Designing an antibody Fv against an SLH domain-containing protein

The target is an SLH domain-containing protein from Gammaproteobacteria, and the sequence used may be just one domain of it. The site spans helices, strands and loops, mixing hydrophobic side chains with acidic ones. All structures and outcomes here are computed, with binding judged from the modelled interface and never tested by experiment.

Target sequence: MGGKCDVPQYYDIDFPRFDETAQQIAHATGCGIIGDTSLIGAIKPHPVKGYLTRREAVFMAIQGTSLKVTKQEPDTVTVE

Starting Fv: VH: QVQLQQPGAELVKPGASVKLSCKASGYTFTSYADHWVKQRPGRGLEWIGRISSLRGRTAYNEKFKSKATLTVDKPSSTAYMALSSLTSADSAVYYCARSPLVFGAQEFYWGQGTTLTVSS VL: QAVVTQESALTTSPGETVTLTCRSSTGAITYGNPANWVQEKPDHLFTGLIGGFGYRVPGVPARFSGSLIGDKAALTITGGQTEDEAIYFCALRYNGVLVFGGGTKLTVL

The two are predicted to dock like this:
Amino acid sequence: MGGKCDVPQYYDIDFPRFDETAQQIAHATGCGIIGDTSLIGAIKPHPVKGYLTRREAVFMAIQGTSLKVTKQEPDTVTVE
Amino acid sequence: QVQLQQPGAELVKPGASVKLSCKASGYTFTSYADHWVKQRPGRGLEWIGRISSLRGRTAYNEKFKSKATLTVDKPSSTAYMALSSLTSADSAVYYCARSPLVFGAQEFYWGQGTTLTVSS
Amino acid sequence: QAVVTQESALTTSPGETVTLTCRSSTGAITYGNPANWVQEKPDHLFTGLIGGFGYRVPGVPARFSGSLIGDKAALTITGGQTEDEAIYFCALRYNGVLVFGGGTKLTVL
């Protein structure tokens, strides 16, 4: 049942903004991170470090924030 | 490619309200935001606001908060902007523009505009 | 509050490369606030050219590219053509609000 968001890779990301972090997690992977950049892009994310699937990286990025994963599909993760 | 269809013109009287439409056709995004922009000669482009397809959340330019109301009908892929208490200052070309709500891909697809004339 | 500044007019010739710029009054333009570029041709014909992070809208000719140059966003037209004569607007986001520059009138002689 795995999709493109379930491919693991090494991450070492510590950007001050969620939009830059989400872009770095998903760049050229086929894993889409869906969200309203105008509302949530500037939120400071948790650093993302370790050997993680792209999905796990998103969950790590939102730790300690007001953000939640509201929908999950094999190739997309929706954050609100 | 997504194409946004807007009526070419609307003629209304001062004090009335109007509801402008923006219908998407062709390939459409599952999650998107629709923006509305006002253009008058000599005044450049003014962003009115936008509406998200995710939860219908809006953000408005403060100048337009009491003038414009944005809605979206996801099944028909149609966005609407209602303008109230029209005056001659509301005469302008109004554009809709759609962008996908995917981080890293934030392009805009423009409608061709509706010319609104508010005349007594 | 925020002001987006563009050249008012530029002139180029067919085959030449020209660069249009976009400056924010609030500071350097970054990937956290990427510029969008739109072309206006006669009869209010608006065409999106460049989205965030330099993304070229599908169907836009390869001669159009977006980049960051110093503190500014830039639209480069490599090998400009007579049909590129138009007004070019830059747009930036500030706390969820989209602000347009005044537009650059590009003349191709």

Numbering runs sequentially along each chain, without a standard antibody scheme. Binder residues are marked VH or VL, and unmarked residues belong to the target.

At the start, VH Arg50 and VH Arg55 form salt bridges with Asp36 and Glu80, and VH Arg57 rests against Leu39. CDR-H3 meets the target through VH Leu101 and VH Phe103, while VL Phe53 lies against Gln23. Each round mutates the parent, meaning the best design so far, and is compared with it.

Round 1. VH Leu101 makes a backbone-to-backbone hydrogen bond with Gly35. What does VH L101R do?

Prediction: Affinity is much lower, and the model finds no reliable binding pose. Arginine has the same backbone groups, so the likely trouble is fitting a long, charged side chain where the two backbones meet.

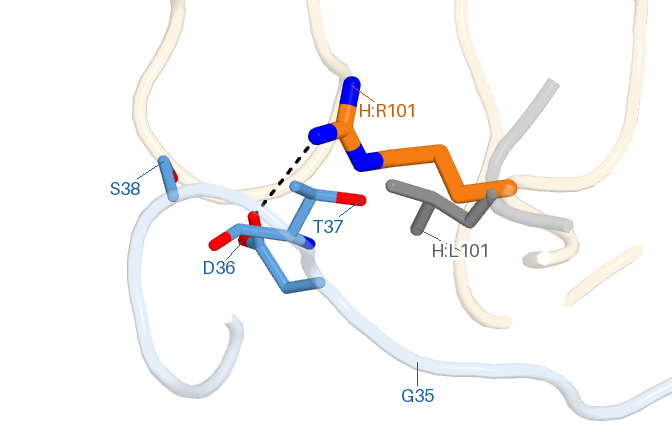
VH L101R near Gly35, Asp36 and Thr37, with the old side chain gray, the new one orange and target residues blue. Here and below, any dashes link polar atoms that lie close in one sampled model; the discussion ignores those that don't recur across predictions.

Round 2. VH Arg55 pairs with Glu80, and VH Leu101 bonds to Gly35. VH Phe103 nestles among Phe18, Asp19, Ala22, Ile33, Ile34, Gly35, Thr37 and Ile40, its backbone hydrogen-bonded to that of Ile33. How do VH R55N, L101Y and F103Y fare together?

Prediction: Binding is far weaker, with no dependable pose. Asparagine cannot form the salt bridge, and the tyrosines add bulk and hydroxyl groups, but the blame cannot be divided.

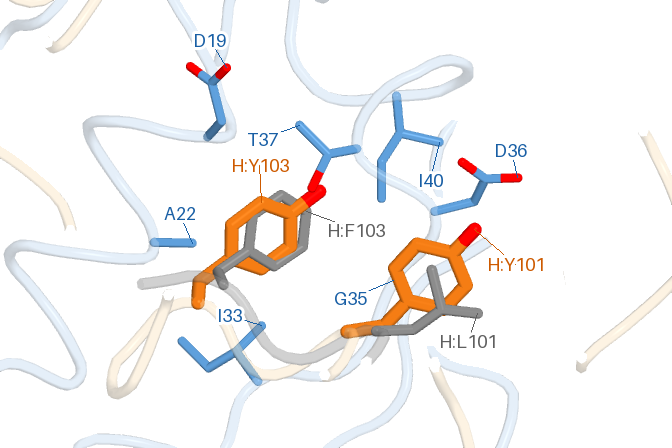
VH F103Y and L101Y with Ala22, Ile33, Gly35 and Asp36.

Round 3. VH Phe103 occupies the largely hydrophobic pocket around Phe18, Ala22, Ile33 and Ile40. What follows from VH F103W alone?

Prediction: The mutation is expected to hurt, and the placement of the Fv becomes uncertain. Tryptophan is also aromatic, but its larger ring system may fit the pocket less well.

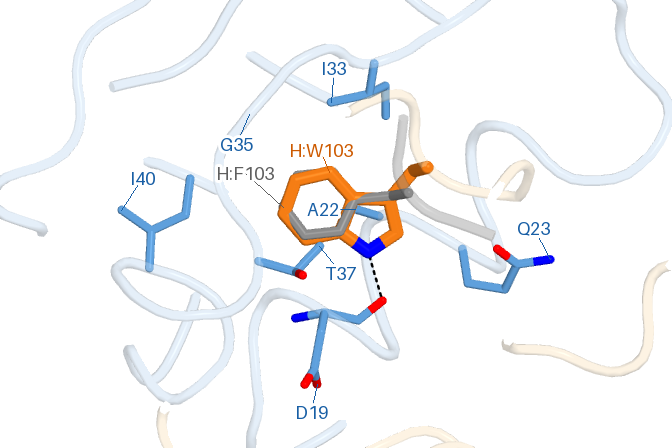
VH F103W among Asp19, Ala22, Ile33 and Ile40.

Round 4. VH Ser31 grazes Ile34, VH Ser52 grazes Asp36, and VH Leu54 lightly contacts Asp36 and Glu80. What is the effect of VH S31I, S52A and L54F?

Prediction: Affinity decreases sharply, and no convincing complex emerges. Replacing serines with nonpolar residues and enlarging the leucine may suit this acidic edge poorly, though the round isolates no single cause.

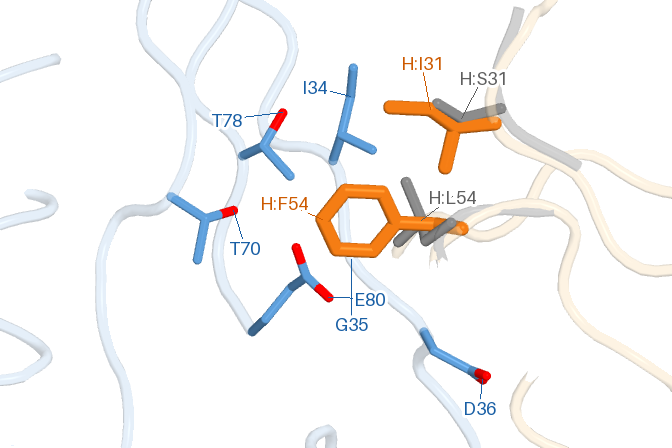
VH L54F and S31I laid onto the parent's pose, near Ile34, Asp36 and Glu80.

Round 5. VH Leu54, in CDR-H2, only brushes Asp36 and Glu80. How does VH L54S compare?

Prediction: Binding is much weaker, without a trustworthy pose. Such light contacts do not explain so large a loss. Leucine may fill space or support the loop in a way that small, polar serine cannot.

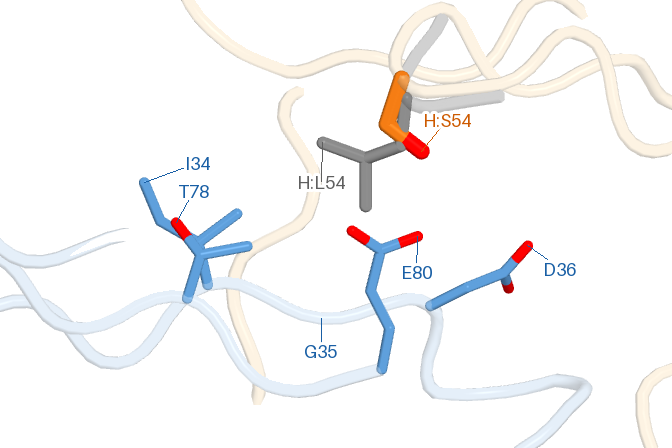
VH L54S laid onto the parent's pose, beside Asp36 and Glu80.

Round 6. VH Arg55 forms a salt bridge with Glu80. What happens with VH R55E?

Prediction: The mutation is expected to reduce affinity greatly, and the model cannot dock the Fv with confidence. Reversing the charge probably turns attraction to Glu80 into repulsion.

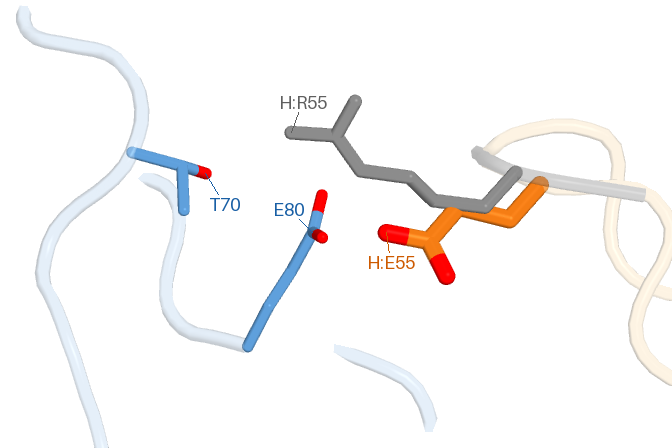
VH R55E with Thr70 and Glu80.

Round 7. VH Gly104, in CDR-H3, makes glancing contact with Gln23. What does VH G104M bring?

Prediction: Affinity is far lower, and the binding mode is unresolved. Methionine may crowd the helix bearing Gln23, or the loop may need glycine's backbone freedom to position VH Phe103.

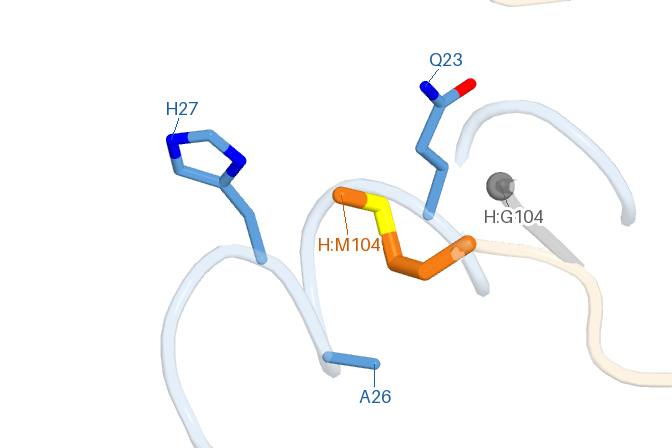
VH G104M near Gln23, Ala26 and His27.

Round 8. VH Arg55 bridges to Glu80, VH Leu101 bonds to Gly35, and VH Phe103 fills the pocket. What comes of VH R55K, L101E and F103I?

Prediction: The combination is expected to hurt badly, leaving no credible pose. Lysine keeps the positive charge, but glutamate brings an acid near Asp36 and isoleucine lacks the flat ring. Any of these mutations could contribute.

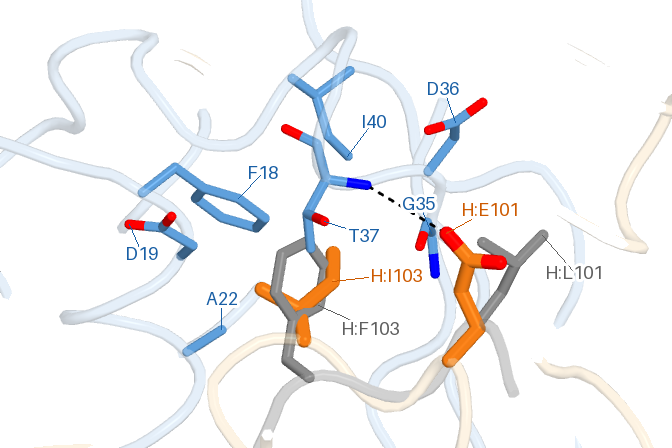
VH F103I and L101E with Phe18, Ala22, Asp36 and Ile40.

Round 9. VH Ser31, in CDR-H1, just reaches Ile34. How does VH S31R fare?

Prediction: Binding is weaker, and the pose is in doubt. Arginine might seem suited to an acidic site, but the residue contacted here is hydrophobic, and room for a large side chain may be limited.

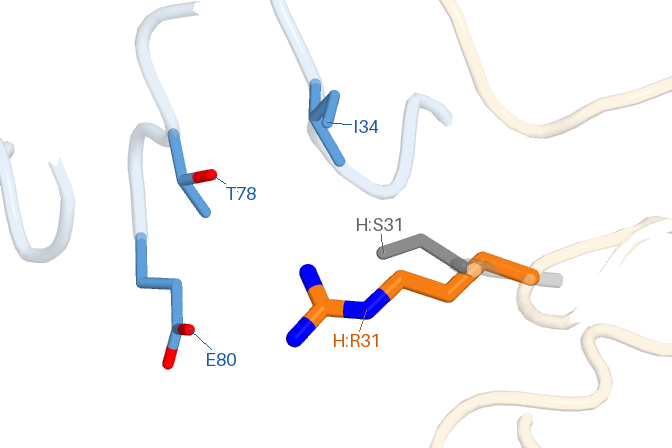
VH S31R with Ile34, Thr78 and Glu80.

Round 10. VH Leu54 skims Asp36 and Glu80. What does VH L54F do by itself?

Prediction: Affinity decreases steeply, with no reliable pose, so this mutation could alone account for round 4. Since serine also fares poorly, the position seems to need leucine's particular size and shape.

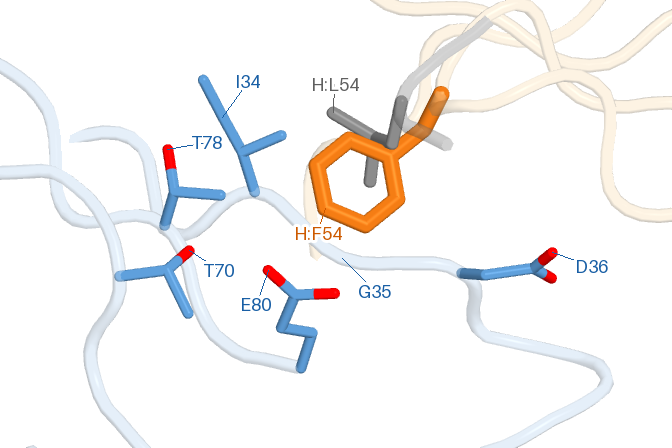
VH L54F near Ile34, Asp36 and Glu80.

Round 11. VL Gly32, in CDR-L1, sits in loose contact with Arg17, Asp19 and Glu20. What is the effect of VL G32P?

Prediction: The mutation is expected to enhance affinity. Proline settles against Arg17, and VL Phe53 gains contact with Asp19. The ring probably supplies packing surface that glycine lacks, and may stiffen the loop. This variant becomes the parent.

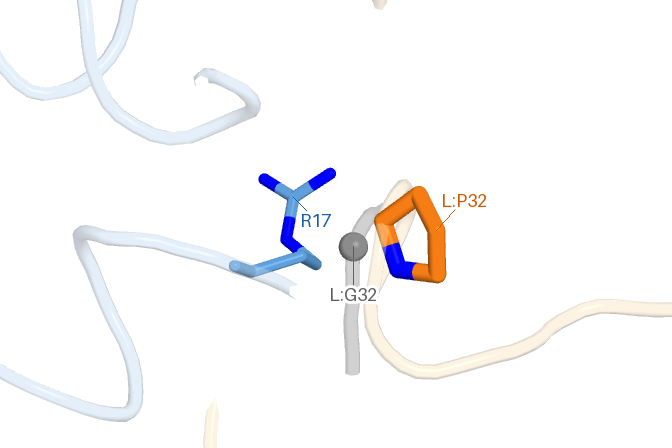
VL G32P beside Arg17, with the two binders superposed.

Round 12. In this parent, VH Leu54 rests against Glu80, VH Val102 skims the target from Gly32 to Gly35, and VL Tyr31 lies against Glu20. What follows from VH L54I, VH V102S and VL Y31Q?

Prediction: Affinity is much lower, and the model settles on no clear complex. The mutations reshape a sensitive leucine, put a polar group beside Ile33 and Ile34, and remove an aromatic ring. Their separate effects are unknown.

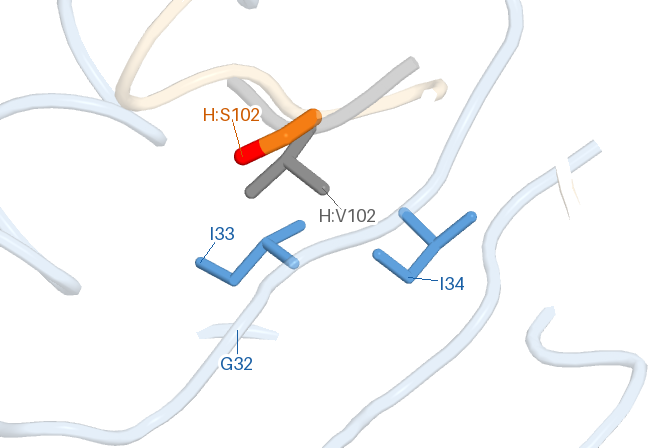
VH V102S beside the target's Gly32, Ile33 and Ile34.

Round 13. VH Leu101 now leans on Asp36 as well as bonding to Gly35. How does VH L101K compare?

Prediction: Binding is far weaker, again without a dependable pose. Despite the neighboring acid, lysine fares as poorly as arginine, suggesting that compact nonpolar packing matters more here than opposite charge.

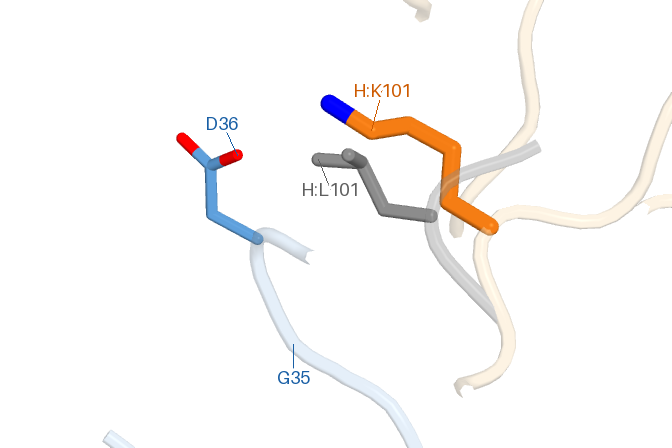
VH L101K with Gly35 and Asp36.

Round 14. VH Ala105, in CDR-H3, has no consistent contact with the target. What does VH A105R do?

Prediction: Affinity increases. Arginine makes no lasting contact either, while VH Arg57 loosens from Leu39 and VL Phe53 loses its packing with Asp19, so the contacts do not explain the gain. An effect on loop shape or a long-range attraction to the acidic site is possible. The mutation is carried forward.

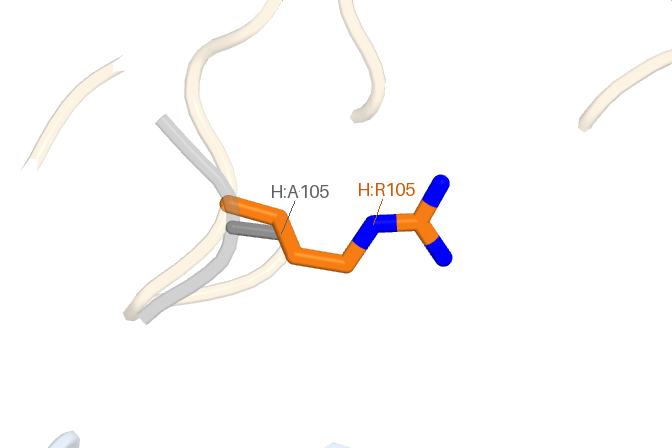
VH A105R, with no target residue close enough to be drawn.

Round 15. VH Gln106 lightly contacts Thr37. What happens with VH Q106E?

Prediction: Affinity is essentially unchanged. Glutamate keeps the same faint contact, and its similar shape probably lets it substitute without the charge mattering much. The parent stays as it is.

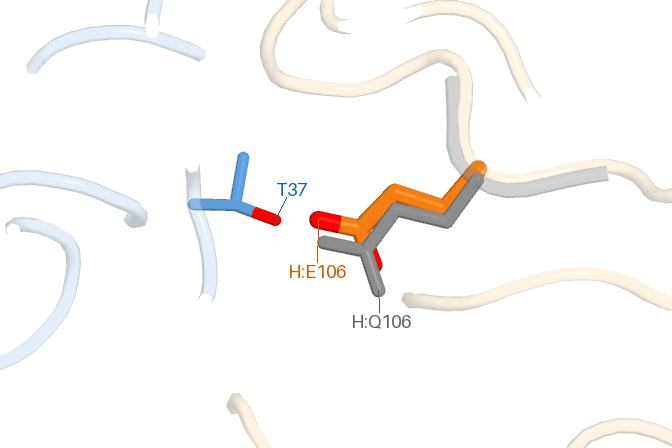
VH Q106E beside Thr37.

Round 16. VH Ser52, VH Arg57 and VH Gln106 make only marginal contact with Asp36, Leu39 and Thr37, respectively. How do VH S52N, R57K and Q106E fare together?

Prediction: Binding is stronger. VH Asn52 hydrogen-bonds to Asp36, VH Lys57 lies against Leu39, and VH Glu106 sits closer against Thr37. Asparagine's amide reaches farther than serine's hydroxyl, and lysine's aliphatic stem can suit a leucine. Because VH Q106E alone is neutral, the CDR-H2 mutations probably contribute, but neither is isolated. All three enter the parent.

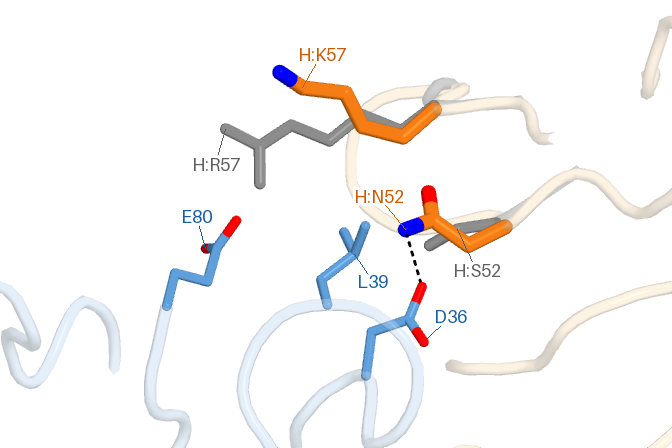
VH S52N and R57K with Asp36, Leu39 and Glu80.

Round 17. VH Phe103 still occupies its pocket and bonds to the backbone of Ile33. What does VH F103W do in this parent?

Prediction: Affinity is much lower. Tryptophan keeps most pocket contacts and the Ile33 bond, reaches Gln23 and hydrogen-bonds to the backbone of Asp19, but loses Ile34. VH Leu101 also gains packing against Gly35. These contacts do not explain the large drop, though strain from a larger ring would fit both this round and round 3.

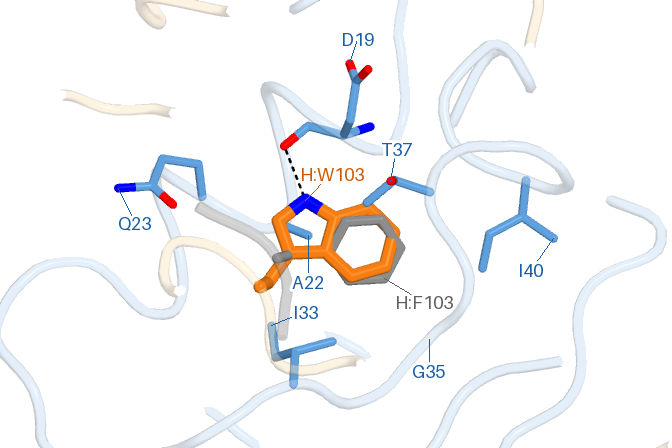
VH F103W among Asp19, Ala22, Gln23, Ile33 and Ile40.

The best design overall comes from round 16 and carries VL G32P with VH S52N, R57K, A105R and Q106E. Its predicted binding is far stronger than that of the starting Fv, and its interface is modelled with confidence.

Final Fv: VH: QVQLQQPGAELVKPGASVKLSCKASGYTFTSYADHWVKQRPGRGLEWIGRINSLRGKTAYNEKFKSKATLTVDKPSSTAYMALSSLTSADSAVYYCARSPLVFGREEFYWGQGTTLTVSS VL: QAVVTQESALTTSPGETVTLTCRSSTGAITYPNPANWVQEKPDHLFTGLIGGFGYRVPGVPARFSGSLIGDKAALTITGGQTEDEAIYFCALRYNGVLVFGGGTKLTVL

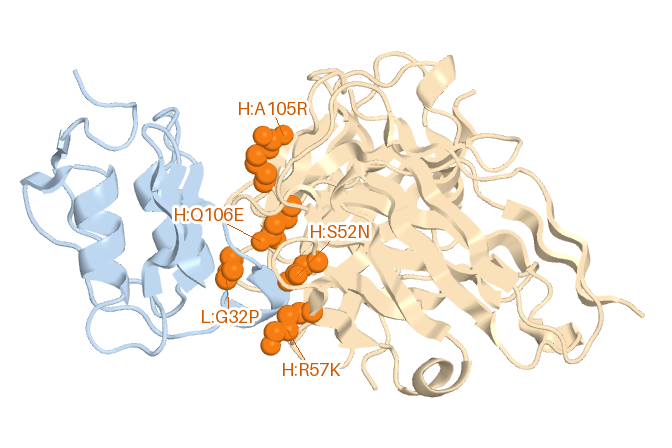
The final complex, with the target pale blue, the binder pale orange and side chains that differ from the start as orange spheres.

What does this target want from a binder? The predictions favor phenylalanine at VH 103, filling the pocket around Phe18, Ala22, Ile33 and Ile40. The backbone bonds from VH Phe103 to Ile33 and from VH Leu101 to Gly35 hold CDR-H3 alongside the target, with leucine preferred at VH 101 and glycine at VH 104.

Around that core, the predictions favor complementing the acids at specific places: VH Arg50 and the hydrogen-bonding VH Asn52 at Asp36, and VH Arg55 at Glu80, with leucine kept at VH 54. At the rim, VL Pro32 meets Arg17 and Glu20, VL Phe53 meets Glu20 and Gln23, VH Lys57 meets Leu39, and VH Glu106 meets Thr37. Arginine at VH 105 is expected to help without steady contact.

The predictions disfavor tryptophan at VH 103, long basic side chains at VH 101, arginine at VH 31, methionine at VH 104, serine or phenylalanine at VH 54, and an acid at VH 55. Neither positive charge nor extra bulk is a general route to higher predicted affinity, and even lightly contacting positions can be demanding about shape.